Scientist: How does a nanobody grip a site that mixes exposed hydrophobic side chains, acidic residues and bare backbone? The target is a CBS domain-containing protein from Halobacteriaceae.

Target: MPPLVEDLMADDPIAIGVDASVRDAGTRLYEAAVGSLIVTSEKDVPVGIVTSTDVFRVMAETDASLSEISVSEYMSRPLLTVEADAPIRRAVRRMNEEEVEQLAIVEDYDVIGVLSRGDVIDAYEDLIKAAHVAERQPES

Starting nanobody: EVQLVESGGGQVETGGSLRLSCQASGSIYSINSMAWFRQRPGKEREFVATILIYGSSATYGSSVKGRFTISRDNAKSTVYLQMNSLKPEDTAVYYCYANSLRRSSWGQGTQVTVSS

Backbone model:
């Protein structure tokens, strides 16, 4: 059976407010040992994703204090979605059609995960490796 | 999951050069950037350089611009830090870092010592 989006997604995403500083984002990323945060509005609506790479980009592009820069200035947007129970092929199709590398994963209008194209590639590479091992070990 | 293994550290005289390597394994396609950090004695860990895996962008901390170069070999899942014109203040443990949406990963570090 091909896997569902929920089988491959990074679940339990960590959120940060749209008005939070890049310093706050960097601290949160580091303390939680995660690579991304879902950026939410004052009404808890997801509006974007901020990553450790975004923090590094801020460091490169300005001498201003990281406390003075809002995550909203550097976050990736829009935050496109796919249902958790969708087949992976639908997620890949949506990434291709919308030219995005990541999607937020929803269940009953709640964001419950994130998925990247790389996550899909890693999962299918593992399946290919498992198939090759089985082919090289005939029944004895 | 992602495992990171640094190598290439050691002792070198002021003005010398070293090249650090960091090899990634595991869920390597989910990595979107890799970076080097360092921790000097008695100091907090500080950013040194970063490179995008799916692009050509490299970014450097101000104290190393012009002396250090980060590069990658995607076929080997390896990122390099070429350190030239080394100074005693570059003495530190250098850590490799990888970022994906799922999680960030750190290597165990490699010691660089620059003698006067």
């Amino acid at each position: 059976m091909p896997p569902l989006v929920e089988d491959l997604m990074a679940d339990d995403p960590i959120a940060i407010g749209v008005d939070a500083s890049v310093r706050d984002a960097g601290t949160r990323l580091y303390e939680a040992a995660v690579g991304s945060l879902i950026v939410t509005s004052e009404k808890d609506v997801p509006v974007g994703i901020v990553t450790s790479t975004d923090v590094f980009r801020v460091m490169a592009e300005t001498d201003a204090s990281l406390s003075e820069i809002s995550v909203s200035e550097y976050m990736s947007r829009p935050l496109l979605t796919v249902e958790a129970d969708a087949p992976i092929r639908r997620a890949v199709r949506r990434m291709n059609e919308e030219e995005v590398e990541q999607l937020a994963i929803v269940e009953d209008y709640d964001v419950i995960g994130v998925l990247s194209r790389g996550d899909v590639i890693d999962a299918y590479e593992d399946l290919i490796k498992a198939a090759h091992v089985a082919e090289r070990q005939p029944e004895s | 999951e992602v495992q990171l293994v640094e190598s290439g550290g050691g002792q070198v005289e002021t003005g010398g050069s070293l090249r650090l390597s960091c090899q990634a394994s595991g869920s390597i396609y989910s990595i979107n950037s890799m970076a080097w950090f360092r921790q000097r004695p008695g100091k907090e860990r500080e950013f040194v350089a970063t490179i995008l895996i799916y692009g050509s962008s490299a970014t450097y901390g101000s104290s190393v611009k012009g002396r250090f170069t980060i590069s990658r070999d995607n076929a080997k899942s390896t990122v390099y830090l070429q350190m030239n014109s080394l100074k005693p203040e570059d003495t530190a443990v250098y850590y490799c870092y990888a970022n994906s949406l799922r999680r960030s990963s750190w290597g165990q570090g490699t010691q660089v010592t620059v003698s006067s």

Colleague: It has to cover the greasy parts while giving buried polar groups a partner. All structures and binding effects here are computed rather than measured. Numbering is sequential along each chain, with no antibody scheme.

Scientist: What does the binder swap S104Q do, in CDR3?

Colleague: Predicted binding is stronger. Serine only grazes target V34 and G35, whereas glutamine hydrogen-bonds to target S52 and the backbone of L29, A33 and V34. Its longer reach probably helps. This becomes the parent sequence, the base for further swaps.

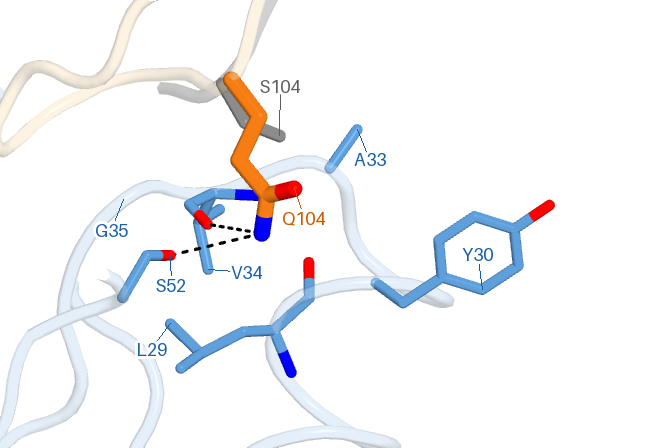
S104Q beside target L29, A33, V34 and S52, with the old side chain gray, the new one orange and the target blue. The close-ups each come from a single predicted structure, whose polar contacts are dashed; some don't hold up in repeat predictions, and the text doesn't count them.

Scientist: Next come S27K and N32D in CDR1, with S57M and T59P in CDR2.

Colleague: They give a predicted gain and are all kept. Binder K27 forms a salt bridge with target D126, which serine could not. Binder D32 and M57 only brush the target, and P59 rests on target A60 as threonine did. The charge pair is a plausible cause, though no swap is isolated.

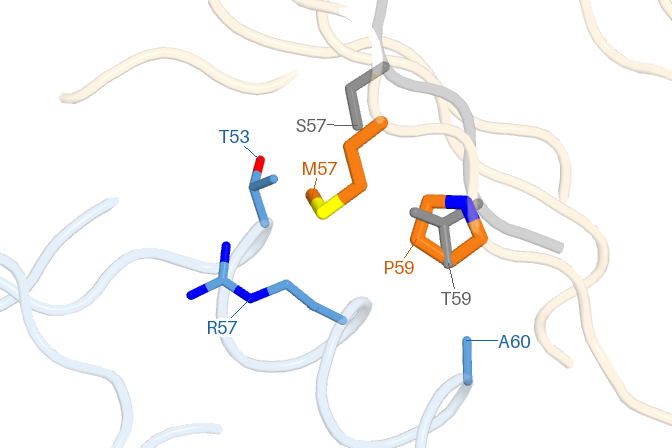
T59P and S57M near target T53, R57 and A60.

Scientist: And T50L with L52Y, both in CDR2?

Colleague: Predicted binding strengthens, so both join the parent sequence. Leucine keeps threonine's contact with target F56 and adds T53. Tyrosine lies against target T53, which the old leucine hardly reached, and hydrogen-bonds to target R57. Together they seem to cover this helix better.

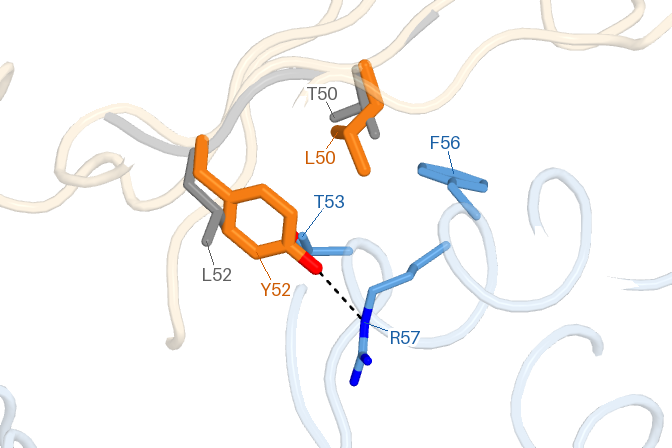
T50L and L52Y against target T53, F56 and R57.

Scientist: What about Y29K, S33N, M57W and L101S?

Colleague: A large predicted loss, with no reliable binding geometry. In the parent sequence, binder Y29 lies on target G118, I121 and D122, and binder L101 on target S36, Q102, V114 and S116. Losing that nonpolar cover may hurt, but the other swaps could too.

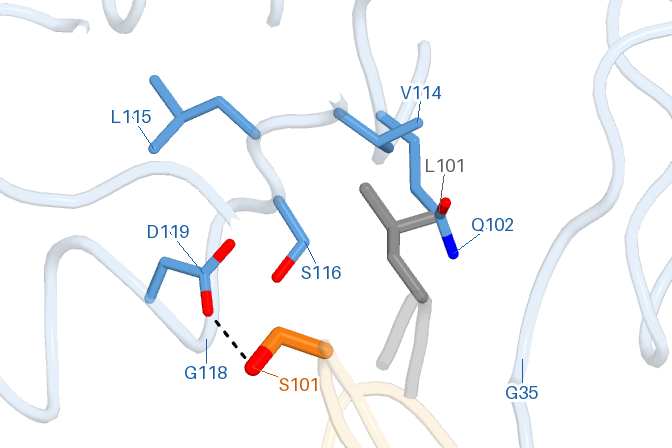
L101S near target Q102, V114 and S116.

Scientist: Suppose the round is Y29H, S33R, S100G and Q104G.

Colleague: Predicted binding is far weaker, and the placement is uncertain. Arginine may crowd the spot where binder S33 hydrogen-bonds to target T53, while the glycines remove glutamine's side-chain bonds and may loosen CDR3.

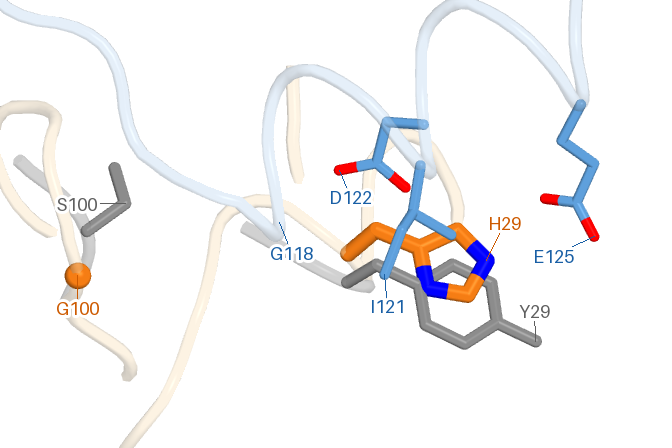
Y29H and S100G laid onto the earlier pose, with target G118, I121, D122 and E125.

Scientist: Y29F and Y52F each remove just a hydroxyl. What follows?

Colleague: A large predicted loss. Binder F29 keeps tyrosine's contacts and adds target E125. Binder F52 still touches target T53 and R57 but cannot hydrogen-bond to the arginine. Binder N99 also loses target G35, and binder L50 loses target T53. Either hydroxyl could matter.

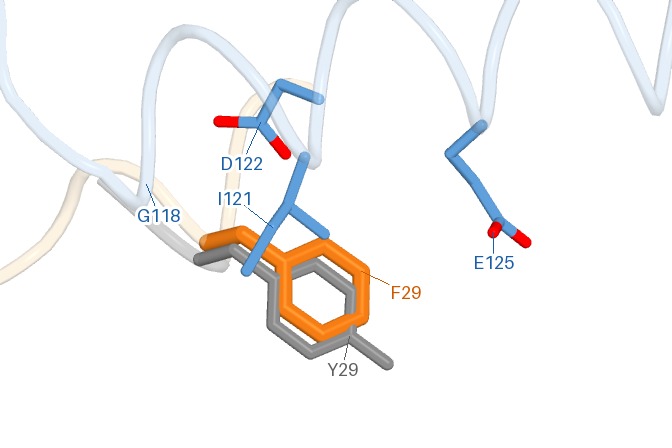
Y29F beside target G118, I121, D122 and E125.

Scientist: How about Y29S, M57S, S100G and Q104S?

Colleague: Predicted binding is much weaker, without a dependable pose. Every side chain shrinks, so the binder probably covers less of target I121, R57 and V34. The individual costs are unclear.

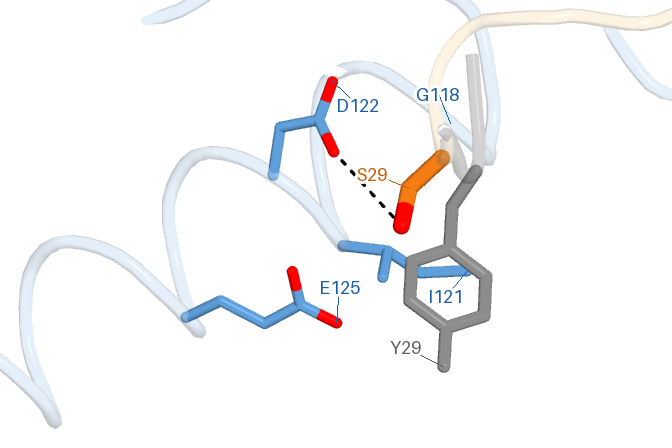
Y29S near target G118, I121, D122 and E125.

Scientist: What does R102I do alone, in CDR3?

Colleague: It weakens predicted binding. Arginine hydrogen-bonds to the backbone of target L8 and M9, while isoleucine keeps only the contact with target A10. That suggests this stretch wants a long hydrogen-bond donor.

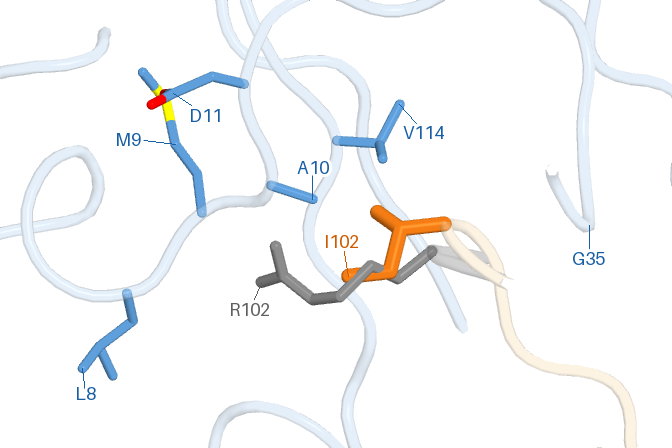
R102I beside target L8, M9 and A10.

Scientist: Now take Y29L, Y97R, S100Q and R102T.

Colleague: The predicted loss is large, and no convincing complex emerges. Binder Y97 normally touches target F56 and hydrogen-bonds to S52, so arginine would put charge by a hydrophobic patch. Threonine is probably too short to replace binder R102's backbone bonds. Neither explanation is isolated.

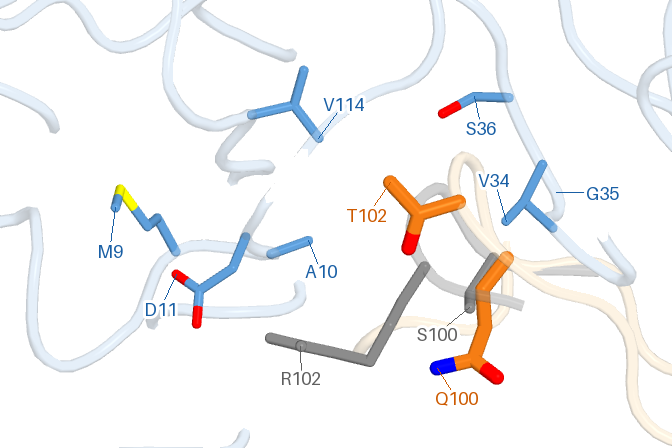
R102T and S100Q laid onto the earlier pose, near target M9, A10, G35 and S36.

Scientist: What if position 104 turns aromatic, with Q104W?

Colleague: That is a predicted gain, and it is carried forward. Tryptophan retains hydrogen bonds to the backbone of target L29 and V34, gives up the one to target S52, and reaches target Y30. Added nonpolar contact apparently outweighs the lost bond.

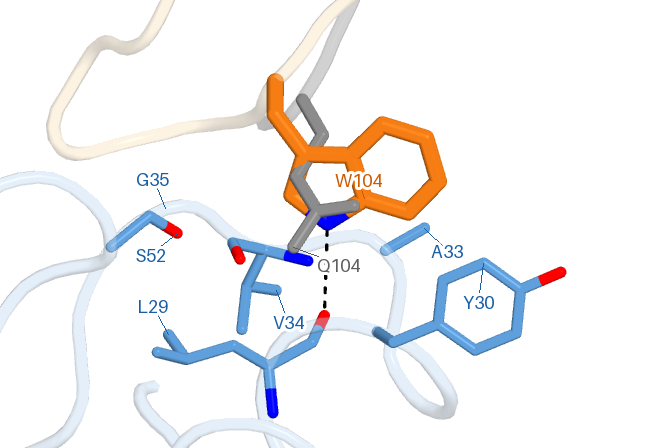
Q104W among target L29, Y30, A33, V34 and S52.

Scientist: And S56G in CDR2?

Colleague: Predicted binding is about the same. Neither residue makes lasting contact with the target, and the parent sequence keeps serine.

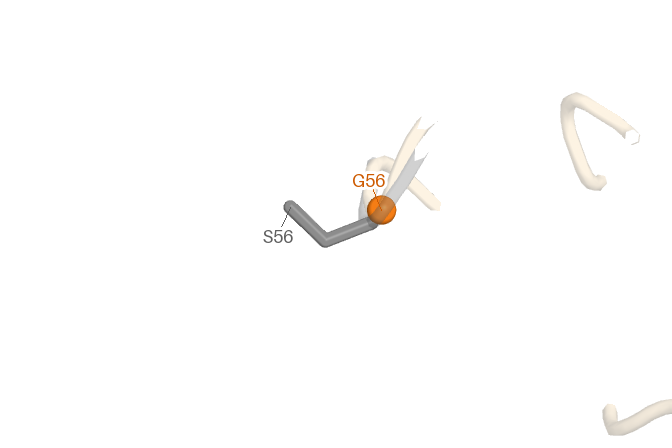
S56G, with no target residue close enough to draw.

Scientist: What happens with W104L?

Colleague: Predicted binding gets stronger, making this the parent sequence. Leucine gives up tryptophan's hydrogen bonds to target L29 and V34, but nestles against target L29, Y30, S52 and F56 and bonds backbone to backbone with A33. Other contacts shift: binder F37 gains target M59 and binder W106 gains target Y30, while binder S30 loses target D119. Hydrophobic fit seems to count for more here than size or side-chain hydrogen bonding.

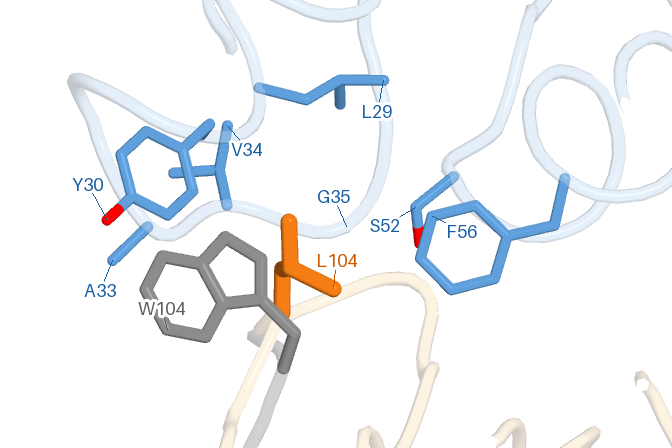
W104L among target L29, Y30, A33, S52 and F56.

Scientist: Consider Y52D together with N99I.

Colleague: Predicted binding falls sharply. Aspartate loses tyrosine's hold on target T53. In CDR3, isoleucine still touches target S52 and F56 but lacks asparagine's hydrogen bond to that serine. Lost cover or an unpartnered hydroxyl could each be responsible.

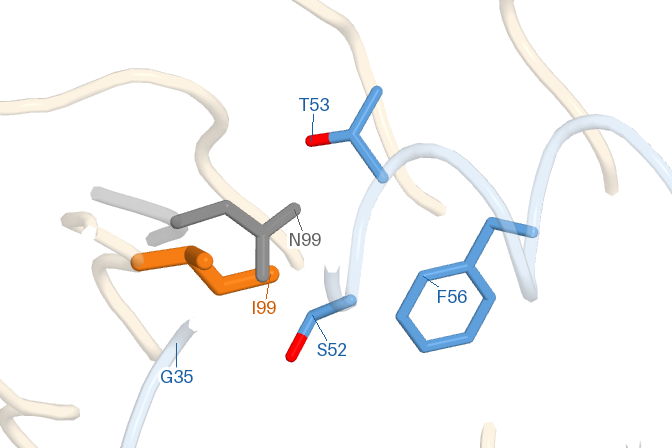
N99I beside target S52, T53 and F56.

Scientist: S30K puts a positive charge near the acidic helix. How does it fare?

Colleague: It brings a large predicted loss, with no trustworthy pose. Binder S30 hydrogen-bonds to target D122 through both backbone and side chain. Lysine probably cannot fit that close arrangement, despite its complementary charge.

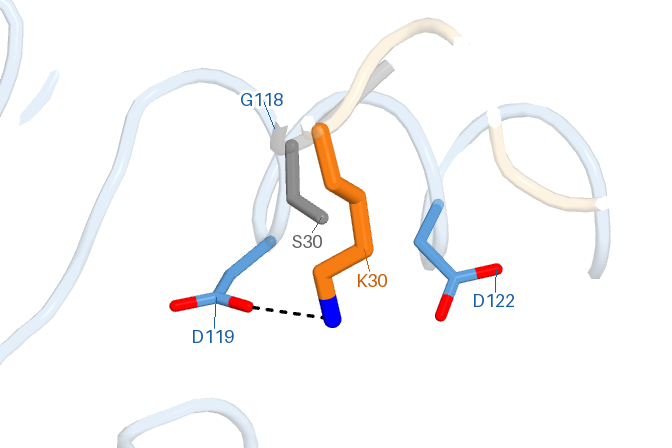
S30K near target G118, D119 and D122.

Scientist: What of I28F, D32L, S33Y and L101A?

Colleague: Far weaker predicted binding, and the docking is unresolved. Binder D32 and S33 both hydrogen-bond to target T53 in the parent sequence, and bulkier replacements could disrupt that. Alanine would also cover less of the target's strands than leucine. Blame cannot be divided.

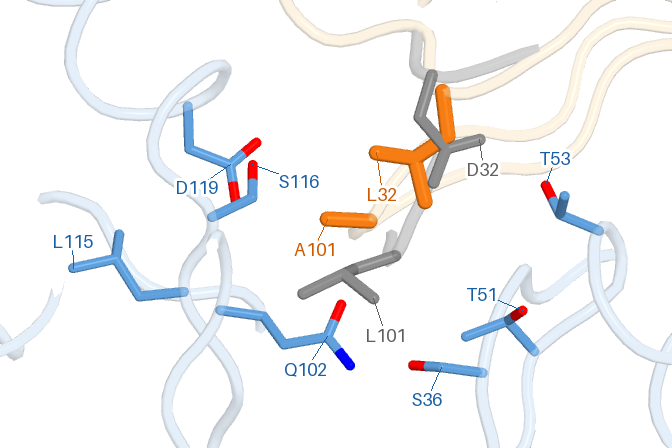
L101A and D32L laid onto the earlier pose, near target S36, T53, Q102 and S116.

Scientist: And S100A, in CDR3?

Colleague: Predicted binding is essentially unchanged, so serine stays. It only skims target G35, S36 and S52, and alanine skims G35. The hydroxyl appears dispensable.

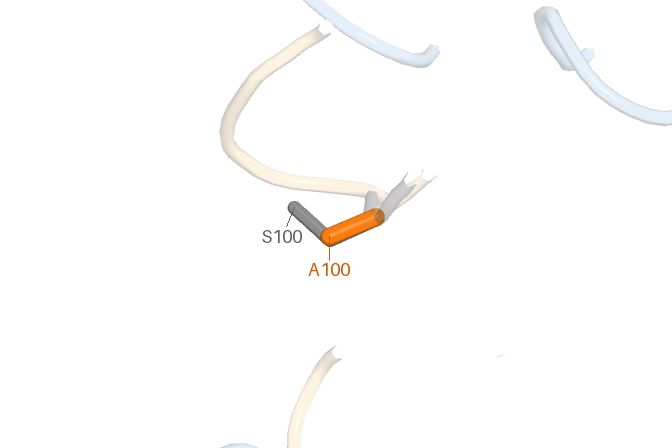
S100A, with no target residue near enough to show.

Scientist: How do I28L, D32N, L50F and R102S fare?

Colleague: They produce a large predicted loss and no settled pose. Serine likely cannot reach target L8's backbone as binder R102 does, and phenylalanine may crowd target F56 and R57 where leucine fits. The contributions cannot be separated.

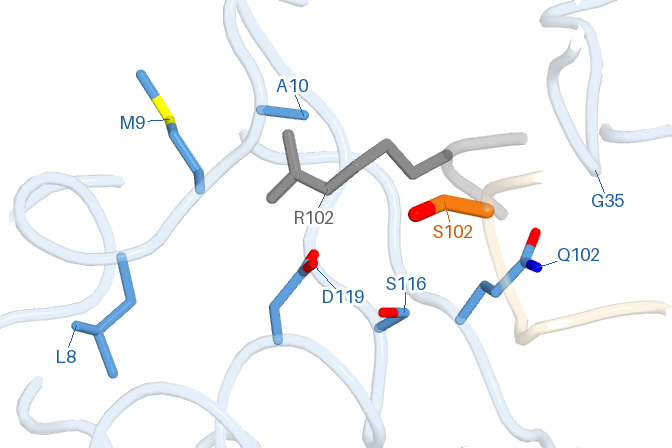
R102S near target L8, M9 and A10.

Scientist: Which design comes out best overall?

Colleague: The one carrying S27K, N32D, T50L, L52Y, S57M, T59P and S104L. Its predicted binding is far stronger than the start's, and its interface is modelled with confidence.

Final sequence: EVQLVESGGGQVETGGSLRLSCQASGKIYSIDSMAWFRQRPGKEREFVALIYIYGSMAPYGSSVKGRFTISRDNAKSTVYLQMNSLKPEDTAVYYCYANSLRRLSWGQGTQVTVSS

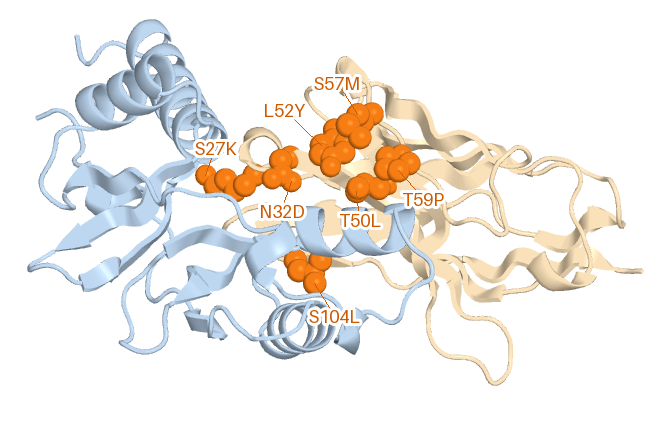
The final complex, with the target pale blue, the binder pale orange and side chains that differ from the start as orange spheres.

Scientist: So what does this target want from a binder?

Colleague: The predictions favor hydrophobic cover around target F56, supplied by binder F37, L50, Y97 and L104. Leucine does best of the residues tried at 104, where it also meets target L29 and Y30. Binder L101 covers the neighboring strands, and binder Y52 lies on target T53.

Around that, they favor well-fitted polar groups: binder S30 at target D122, R102 at the backbone of target L8, D32 and S33 at target T53, and N99 at target S52. On the acidic helix, binder Y29 lies along target I121 and E125, and binder K27 pairs with target D126. Evidence is most direct for binder positions 30, 102 and 104, which change alone. Glycine at binder 56 and alanine at 100 are tolerated.

The predictions argue against lysine at binder 30, isoleucine at 102, and removing the hydroxyls of binder Y29 and Y52 together. Every combination that replaces binder Y29 or L101 is also predicted to bind far more weakly, so both are best kept.